# Nanobody variants against a helix-hairpin-helix protein

The target is a helix-hairpin-helix DNA-binding motif class 1 domain-containing protein from Gammaproteobacteria.

Target sequence: MKQLLTCLMFALSLVLAPTAWSADDSATPEAAQAQTIQVNINTADAKTLAEKLEGVGPSKAAAIIEYRDDHGAFRAPDDLIKVKGIGSATLKKNRDRIKV

Starting nanobody, numbered sequentially: EVQLVESGGGLVQPGGSLRLSCAASGFEFFFNFMSWVRQAPGKGLEWIGRISLLGKTYYNPSLKSLVTISRDNSKNTLYLQMNSLRAEDTATYYCARGPGYGGGASLGLEGLDYWGQGTTVTVSS

The predicted pose of the binder on its target:
Amino acid sequence: MKQLLTCLMFALSLVLAPTAWSADDSATPEAAQAQTIQVNINTADAKTLAEKLEGVGPSKAAAIIEYRDDHGAFRAPDDLIKVKGIGSATLKKNRDRIKV
Amino acid sequence: EVQLVESGGGLVQPGGSLRLSCAASGFEFFFNFMSWVRQAPGKGLEWIGRISLLGKTYYNPSLKSLVTISRDNSKNTLYLQMNSLRAEDTATYYCARGPGYGGGASLGLEGLDYWGQGTTVTVSS
């Protein structure tokens, strides 16, 4: 019971309290950058897919649309690899840019 | 401005064939599904079929044996080939843009956002 209070008194090593606000500001999460560029692969039109997705030109964008029309909505971003002409390299380039 | 201009209509004898064209402008034709619809005199609209960006076709089952839809993306042109025409095929034929995107095949008039003026086909002896 008193040991919990003693641990708080050791956290009183003053070094932690003064730096709490500045220590975390230097680490910008990589996920924050990904959230500024998000393409919904179930609702985006072919032009948007071709413009926003790296390594996806007009023909690959059309293939995404045809897959979606034939098989229904993608259930996960990783399902994009099922589209003809979309390989693991293209998926990796865009994984942080796409949602369902 | 989106424009769709049908052509190739006219008078044809029963058993004849006809190819209709639809010239598209004012939008990126390649990126759009395209559809054909017809309306016989005094009747409602009847969906004929649609064609995808890469040329996959979907047809009204009752018309599938009579029609072939194709597209030429280099000319921004949609085509409807009709064969073995009968008097009941007399109608105004429209091209339309759509349907839109999403899962599953859509069969019918839903999602057709721009329409041409139509071209009239008369099948008579």

All structures here are models, and the effects on binding are estimated from them without experimental testing.

## CDR3 and CDR1 at the target's loop and helices

Round 1 makes the change Y101T in the binder's CDR3, and predicted binding is unchanged. The tyrosine rests against target D45, in a loop, whereas the threonine has a backbone hydrogen bond with target R68, in a helix. One interaction may simply offset the other. The starting design remains the baseline, the best design so far and the parent of the next variant.

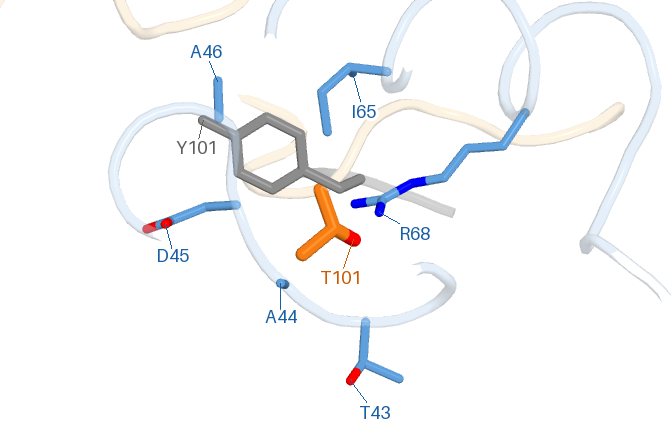
Y101T beside target D45 and R68, with the old side chain in gray, the new one in orange and target residues in blue. In every panel, a dashed line is a polar contact in that particular model; the discussion ignores those that don't recur across predictions.

Round 2 combines changes in CDR1 and CDR3, N32Y/Y101T, and predicted affinity increases greatly. T101 both lies against target D45 and makes the backbone hydrogen bond with target R68, while binder G100 gains a backbone-to-backbone hydrogen bond with target A46. In exchange, binder R50 and Y58 lose their bonds to target D69, and binder E28 stops packing against target K47, though their salt bridge remains.

Since Y101T alone is neutral, the gain depends on N32Y, by itself or together with the threonine. Neither N32 nor Y32 holds a lasting contact with the target, so the tyrosine may act by shaping the binder's loops. Both changes enter the baseline.

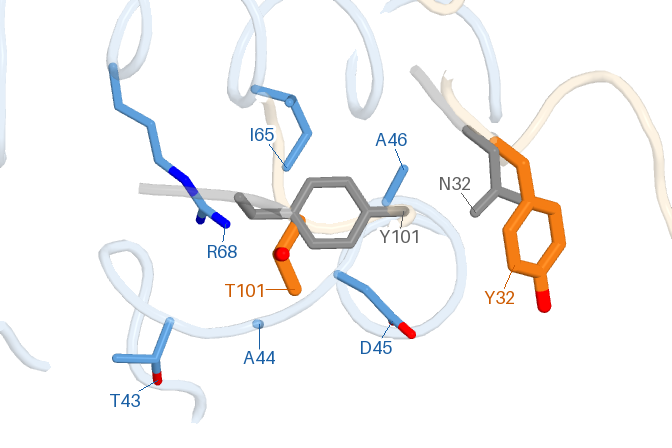
N32Y/Y101T, shown with target T43 to A46, I65 and R68.

Round 3 introduces F30Y/L107V, in CDR1 and CDR3, and predicted binding is reduced. F30 covers target P58 and A62, but Y30 keeps only the proline. Binder position 107 has no stable contact with either side chain, and binder K56 picks up packing against target E66. A hydroxyl may suit the nonpolar patch poorly, although the two changes cannot be separated. Neither is kept.

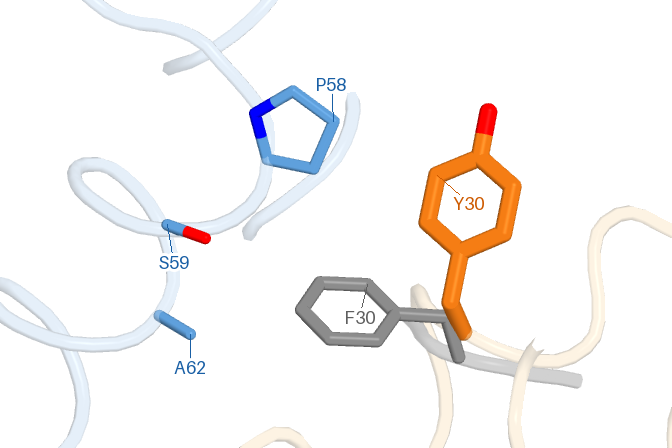
F30Y next to target P58, S59 and A62.

Round 4 tests F33M/L53T, in CDR1 and CDR2, a pair predicted to be severely damaging. In the baseline, F33 sits against target I65 and L53 against target A62, on one face of a helix. The variant cannot be placed reliably on the target, so its contacts are unknown. Trading a rigid ring for a flexible chain, and a leucine for a smaller polar residue, plausibly weakens this hydrophobic patch. The baseline stands.

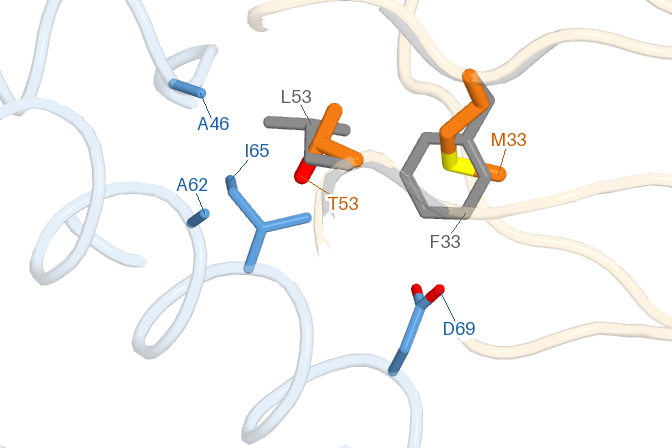
F33M/L53T laid onto the baseline's pose, with target A46, A62, I65 and D69.

In round 5, the CDR1 change E28S is predicted to impair binding. The glutamate forms a salt bridge with target K47, while serine makes no persistent contact. Being short and uncharged, serine probably cannot replace that attraction, and E28 stays.

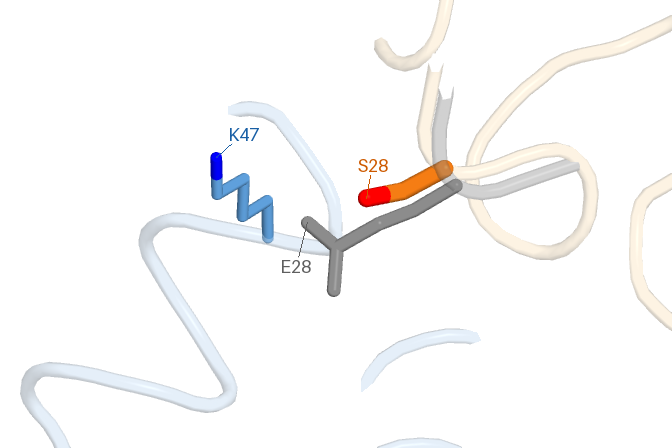
E28S beside target K47.

Round 6 brings F33Y/T101S, and predicted affinity decreases. Y33 still meets target I65 and adds a hydrogen bond to target D69. S101 preserves the threonine's interactions with target D45 and R68. These contacts do not explain the loss, but they show that an extra hydrogen bond need not improve a design. Both changes are dropped.

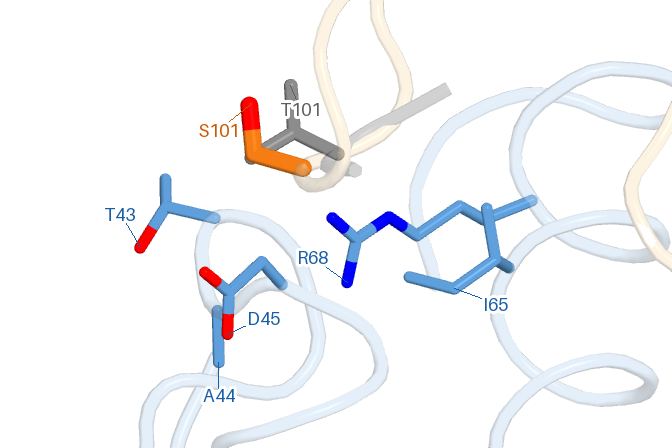
T101S among target T43, A44, D45, I65 and R68.

Round 7 alters adjacent CDR1 residues with F30R/F31Y, which is predicted to be tolerated. R30 keeps contact with target P58 but gives up target A62. Y31 covers the same target residues as F31: A46, K47, A50 and P58. Elsewhere, binder R50 regains its salt bridge with target D69, and binder L54 and K56 settle against target A63 and E66, respectively. These additions may compensate for the lost contact, but with no net gain the baseline is retained.

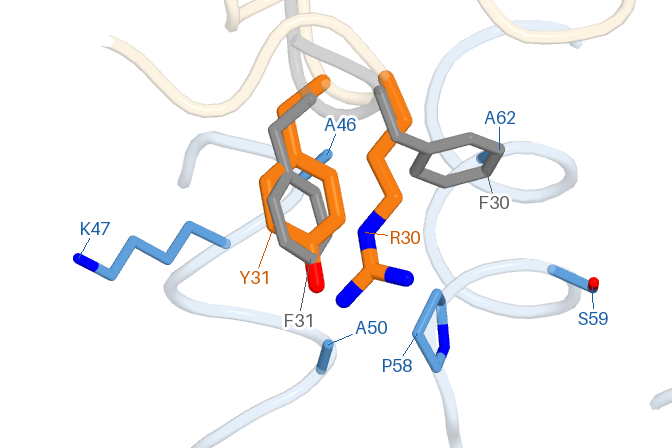
F30R/F31Y with target A46, K47, A50, P58, S59 and A62.

## CDR2 and the acidic helix face

Round 8 makes the CDR2 change K56Y, and predicted binding is sharply reduced. The lysine's salt bridge with target D70 disappears, and the tyrosine leans on target E66 instead. Added packing between binder E28 and target K47 does not rescue the variant. With E66, D69 and D70 close together on the target, a positive charge likely suits this surface better than a neutral ring. K56 remains.

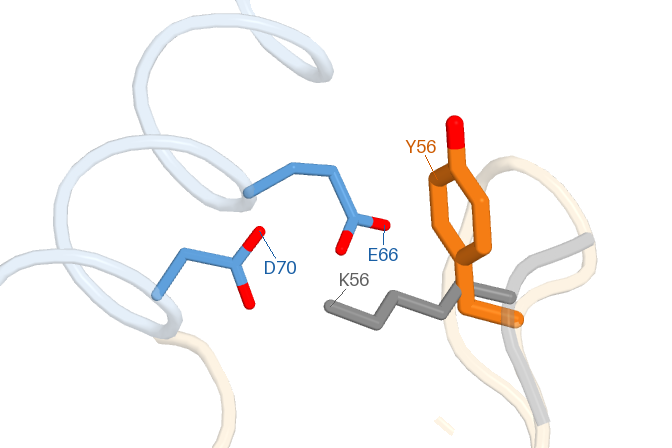
K56Y near target E66 and D70.

In round 9, S52N in the same loop is predicted to be advantageous. Although S52 bonds to target E66 in the starting design, it has no dependable contact in the current baseline. N52 forms a hydrogen bond with that glutamate, and binder Y58 gains one with target D70. The longer asparagine probably brings a hydrogen bond donor within easier reach of the carboxylate. S52N is carried forward.

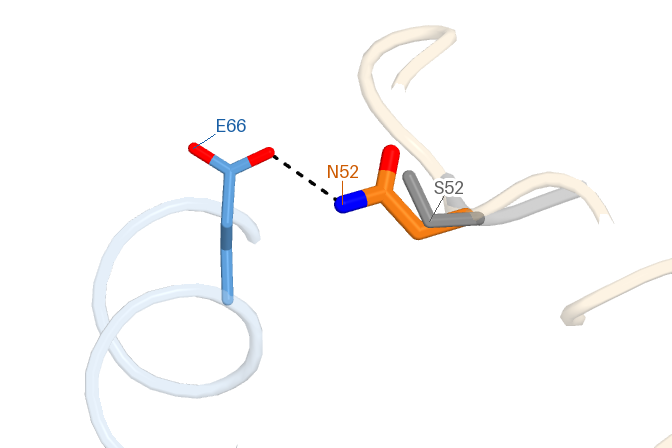
S52N beside target E66.

## The CDR3 loop and binder position 31

Round 10 tries L109I in CDR3, and predicted affinity stays about the same. Neither isomer consistently touches the target, which fits a neutral exchange between similar hydrophobic side chains. The baseline keeps L109.

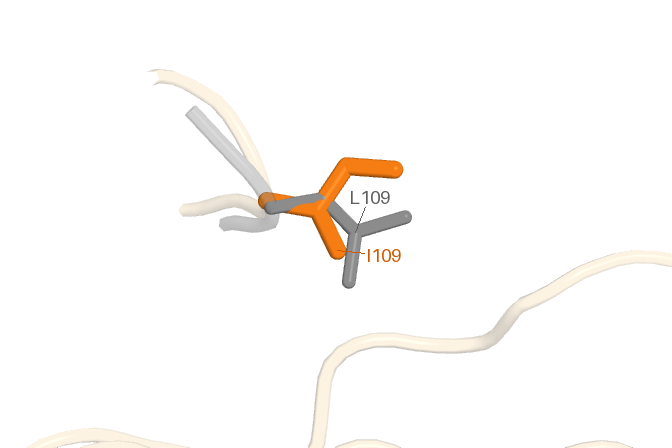
L109I, with no target residue close enough to be drawn.

Round 11 applies F31Y/G102E and is predicted to impair binding strongly. Y31 retains the phenylalanine's contacts with target A46, K47 and P58. G102 only grazes target I65 and D69, and E102 just brushes target T43. Binder F33, R50 and Y58 all gain interactions with target D69, so the contacts offer no clear cause. Glutamate might restrict a glycine-rich loop or bring unwelcome charge toward an acidic surface, but its effect is not isolated. The pair is discarded.

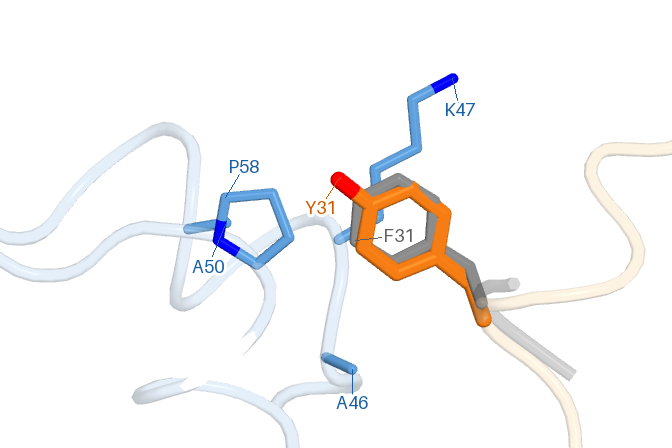
F31Y with target A46, K47, A50 and P58.

Round 12 joins two CDR3 changes, G104P/L109I, and predicted binding is improved. The backbone hydrogen bond between G104 and target D69 is lost, and neither P104 nor I109 engages the target steadily. Because L109I alone is neutral on this same baseline, the proline appears responsible, possibly with help from the isoleucine. The contacts do not account for the gain, though proline's constrained backbone may hold the loop in a useful shape. Both changes join the baseline.

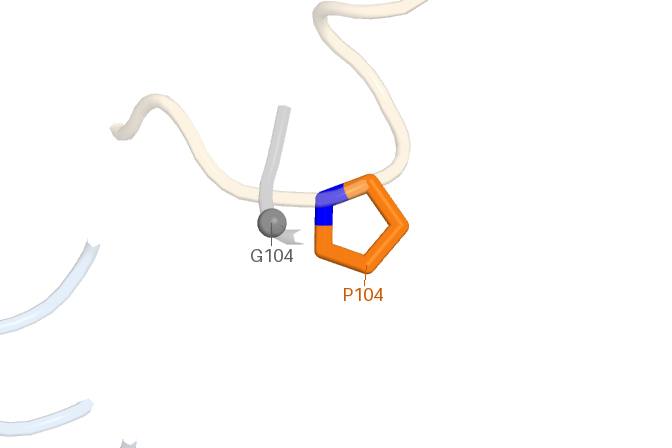
G104P, with the previous binder laid onto the new pose and no target residue near enough to be drawn.

With F31Y/T101Y in round 13, predicted affinity decreases steeply. Y31 preserves the packing against target A46, K47, A50 and P58. Y101 still meets target D45 but lacks the backbone hydrogen bond with target R68. That loss may matter, yet tyrosine and threonine perform alike in round 1. The preference at binder position 101 could depend on the changes adopted since, or F31Y could contribute. Neither change is kept.

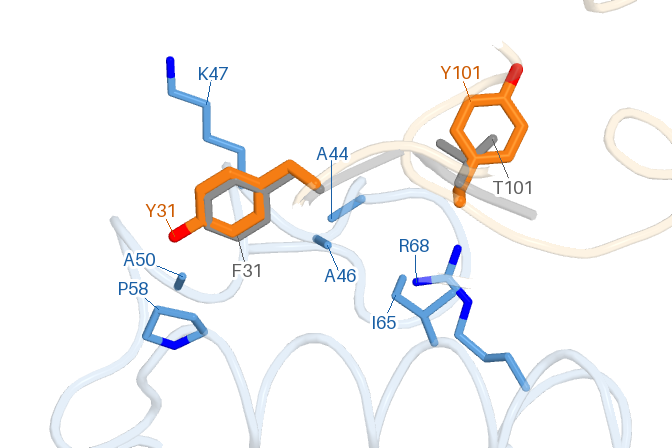
F31Y/T101Y amid target residues including A46, K47, P58, I65 and R68.

## The surface around target K47 and P58

Round 14 tests E28Q/G100N, and predicted binding is greatly reduced. Neutral Q28 loses the salt bridge and scarcely reaches target K47. N100 keeps the backbone bond with target A46 and adds packing against target D45.

The effects spread: binder F30 loses target A62, F31 loses target A46, and N52 loses its hydrogen bond with target E66. Meanwhile, binder Y32, L53 and L54 gain contacts with target K47, A46 and S59, respectively. This suggests a shifted fit, which either change might cause. The baseline is left as it is.

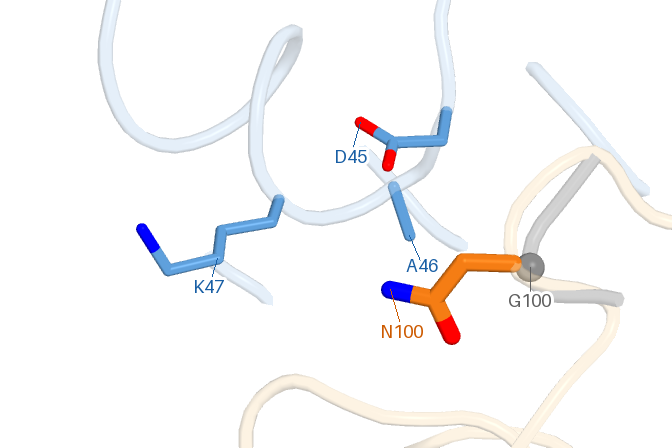
G100N beside target D45, A46 and K47.

In round 15, F31M alone is predicted to be highly damaging. Methionine reaches target A46, K47 and P58 but no longer target A50. Binder F30 also parts from target A62, and the bond between binder N52 and target E66 is lost. The broad, rigid ring seems to seat the binder in a way that supports other contacts, so F31 is retained.

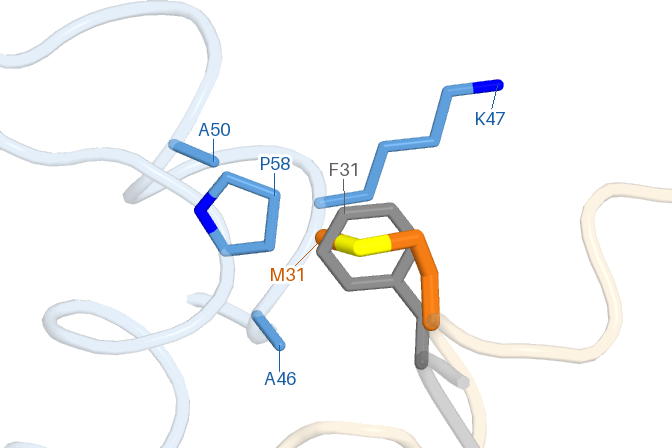
F31M among target A46, K47, A50 and P58.

Round 16 changes the neighboring residue with F30L, and predicted affinity decreases markedly. Leucine touches target P58 but misses target A62, and binder N52 again loses its bond to target E66. Tyrosine and arginine at this position also miss that alanine, yet the arginine variant is tolerated, so this contact cannot be the whole explanation. The accompanying adjustments may matter, since CDR2 gains contacts in round 7 and loses a hydrogen bond here. F30 stays.

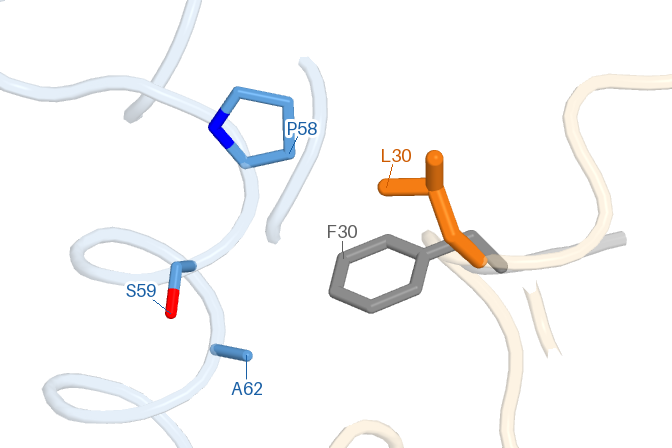
F30L next to target P58, S59 and A62.

Round 17 pairs E28D/F31M, which is predicted to impair binding severely. Aspartate keeps the negative charge but makes only glancing contact with target K47, probably because it is too short for the salt bridge. M31 holds target K47 and P58 while losing target A46 and A50. Binder F30 again loses target A62 and N52 its bond to target E66, although L54 gains packing with target S59 and K56 a salt bridge with target E66. F31M is already very harmful alone, so the cost of E28D is uncertain. Both are set aside.

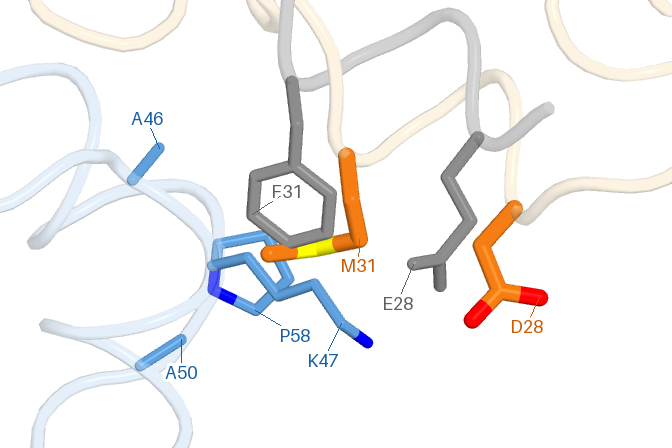
E28D/F31M with target A46, K47, A50 and P58.

Round 18 introduces F31V/G103N, and predicted binding is much reduced. In the baseline, F31 spans target A46, K47, A50 and P58, and G103 makes a backbone hydrogen bond to target D69. No trustworthy arrangement of the variant complex emerges. Valine may be too small for the patch, and asparagine may disturb a backbone shape that glycine allows, but their shares are unknown. The baseline holds.

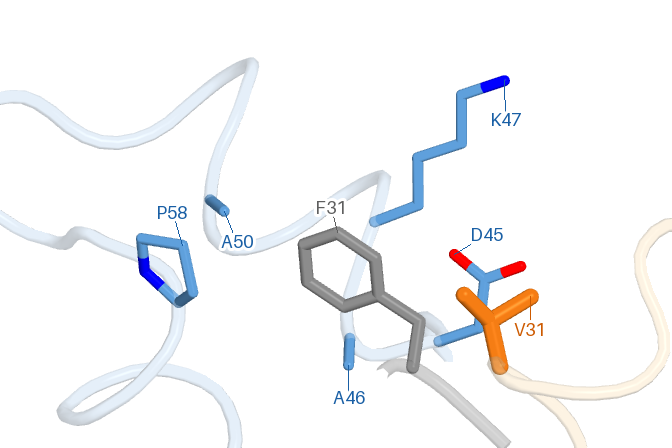
F31V with target D45, A46, K47, A50 and P58.

## The complete interface

The best design overall is the baseline from round 12. It carries N32Y/S52N/Y101T/G104P/L109I, and its predicted binding is greatly improved over the start, with a confidently modeled interface.

Final sequence: EVQLVESGGGLVQPGGSLRLSCAASGFEFFFYFMSWVRQAPGKGLEWIGRINLLGKTYYNPSLKSLVTISRDNSKNTLYLQMNSLRAEDTATYYCARGPGTGGPASLGIEGLDYWGQGTTVTVSS

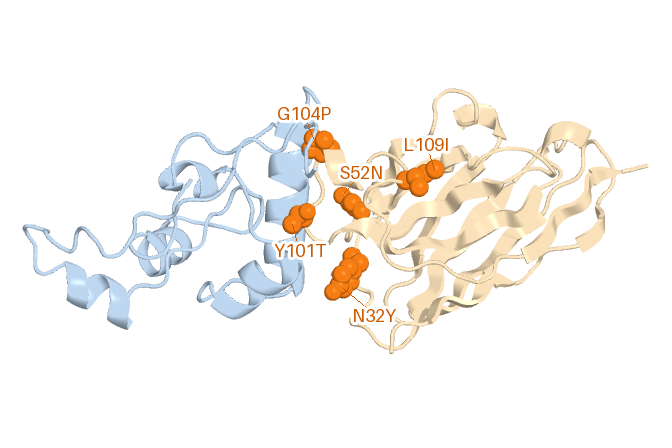
The whole final complex, with the target in pale blue, the binder in pale orange and side chains that differ from the start as orange spheres.

Against this target, the predictions favor a hydrophobic center flanked by complementary charges. Binder F30 and F31 lay aromatic rings over the surface around target P58, while F33 meets target I65 and both L53 and L54 meet target A62. On one side, a long acidic side chain at binder position 28 pairs with target K47. On the other, the binder's basic R50 and K56 pair with target D69 and D70, and the amide of N52 bonds to target E66.

In CDR3, the favored design uses small residues and backbone hydrogen bonds, linking G100, T101 and G103 to target A46, R68 and D69, respectively. Binder Y32 and P104 appear to help indirectly, and position 109 accepts leucine or isoleucine.

The predictions most clearly disfavor serine at binder position 28, leucine at 30, methionine at 31 and tyrosine at 56. Paired changes also argue for caution in replacing F33 and L53 or enlarging the glycines at 100, 102 and 103, although their individual costs remain unresolved.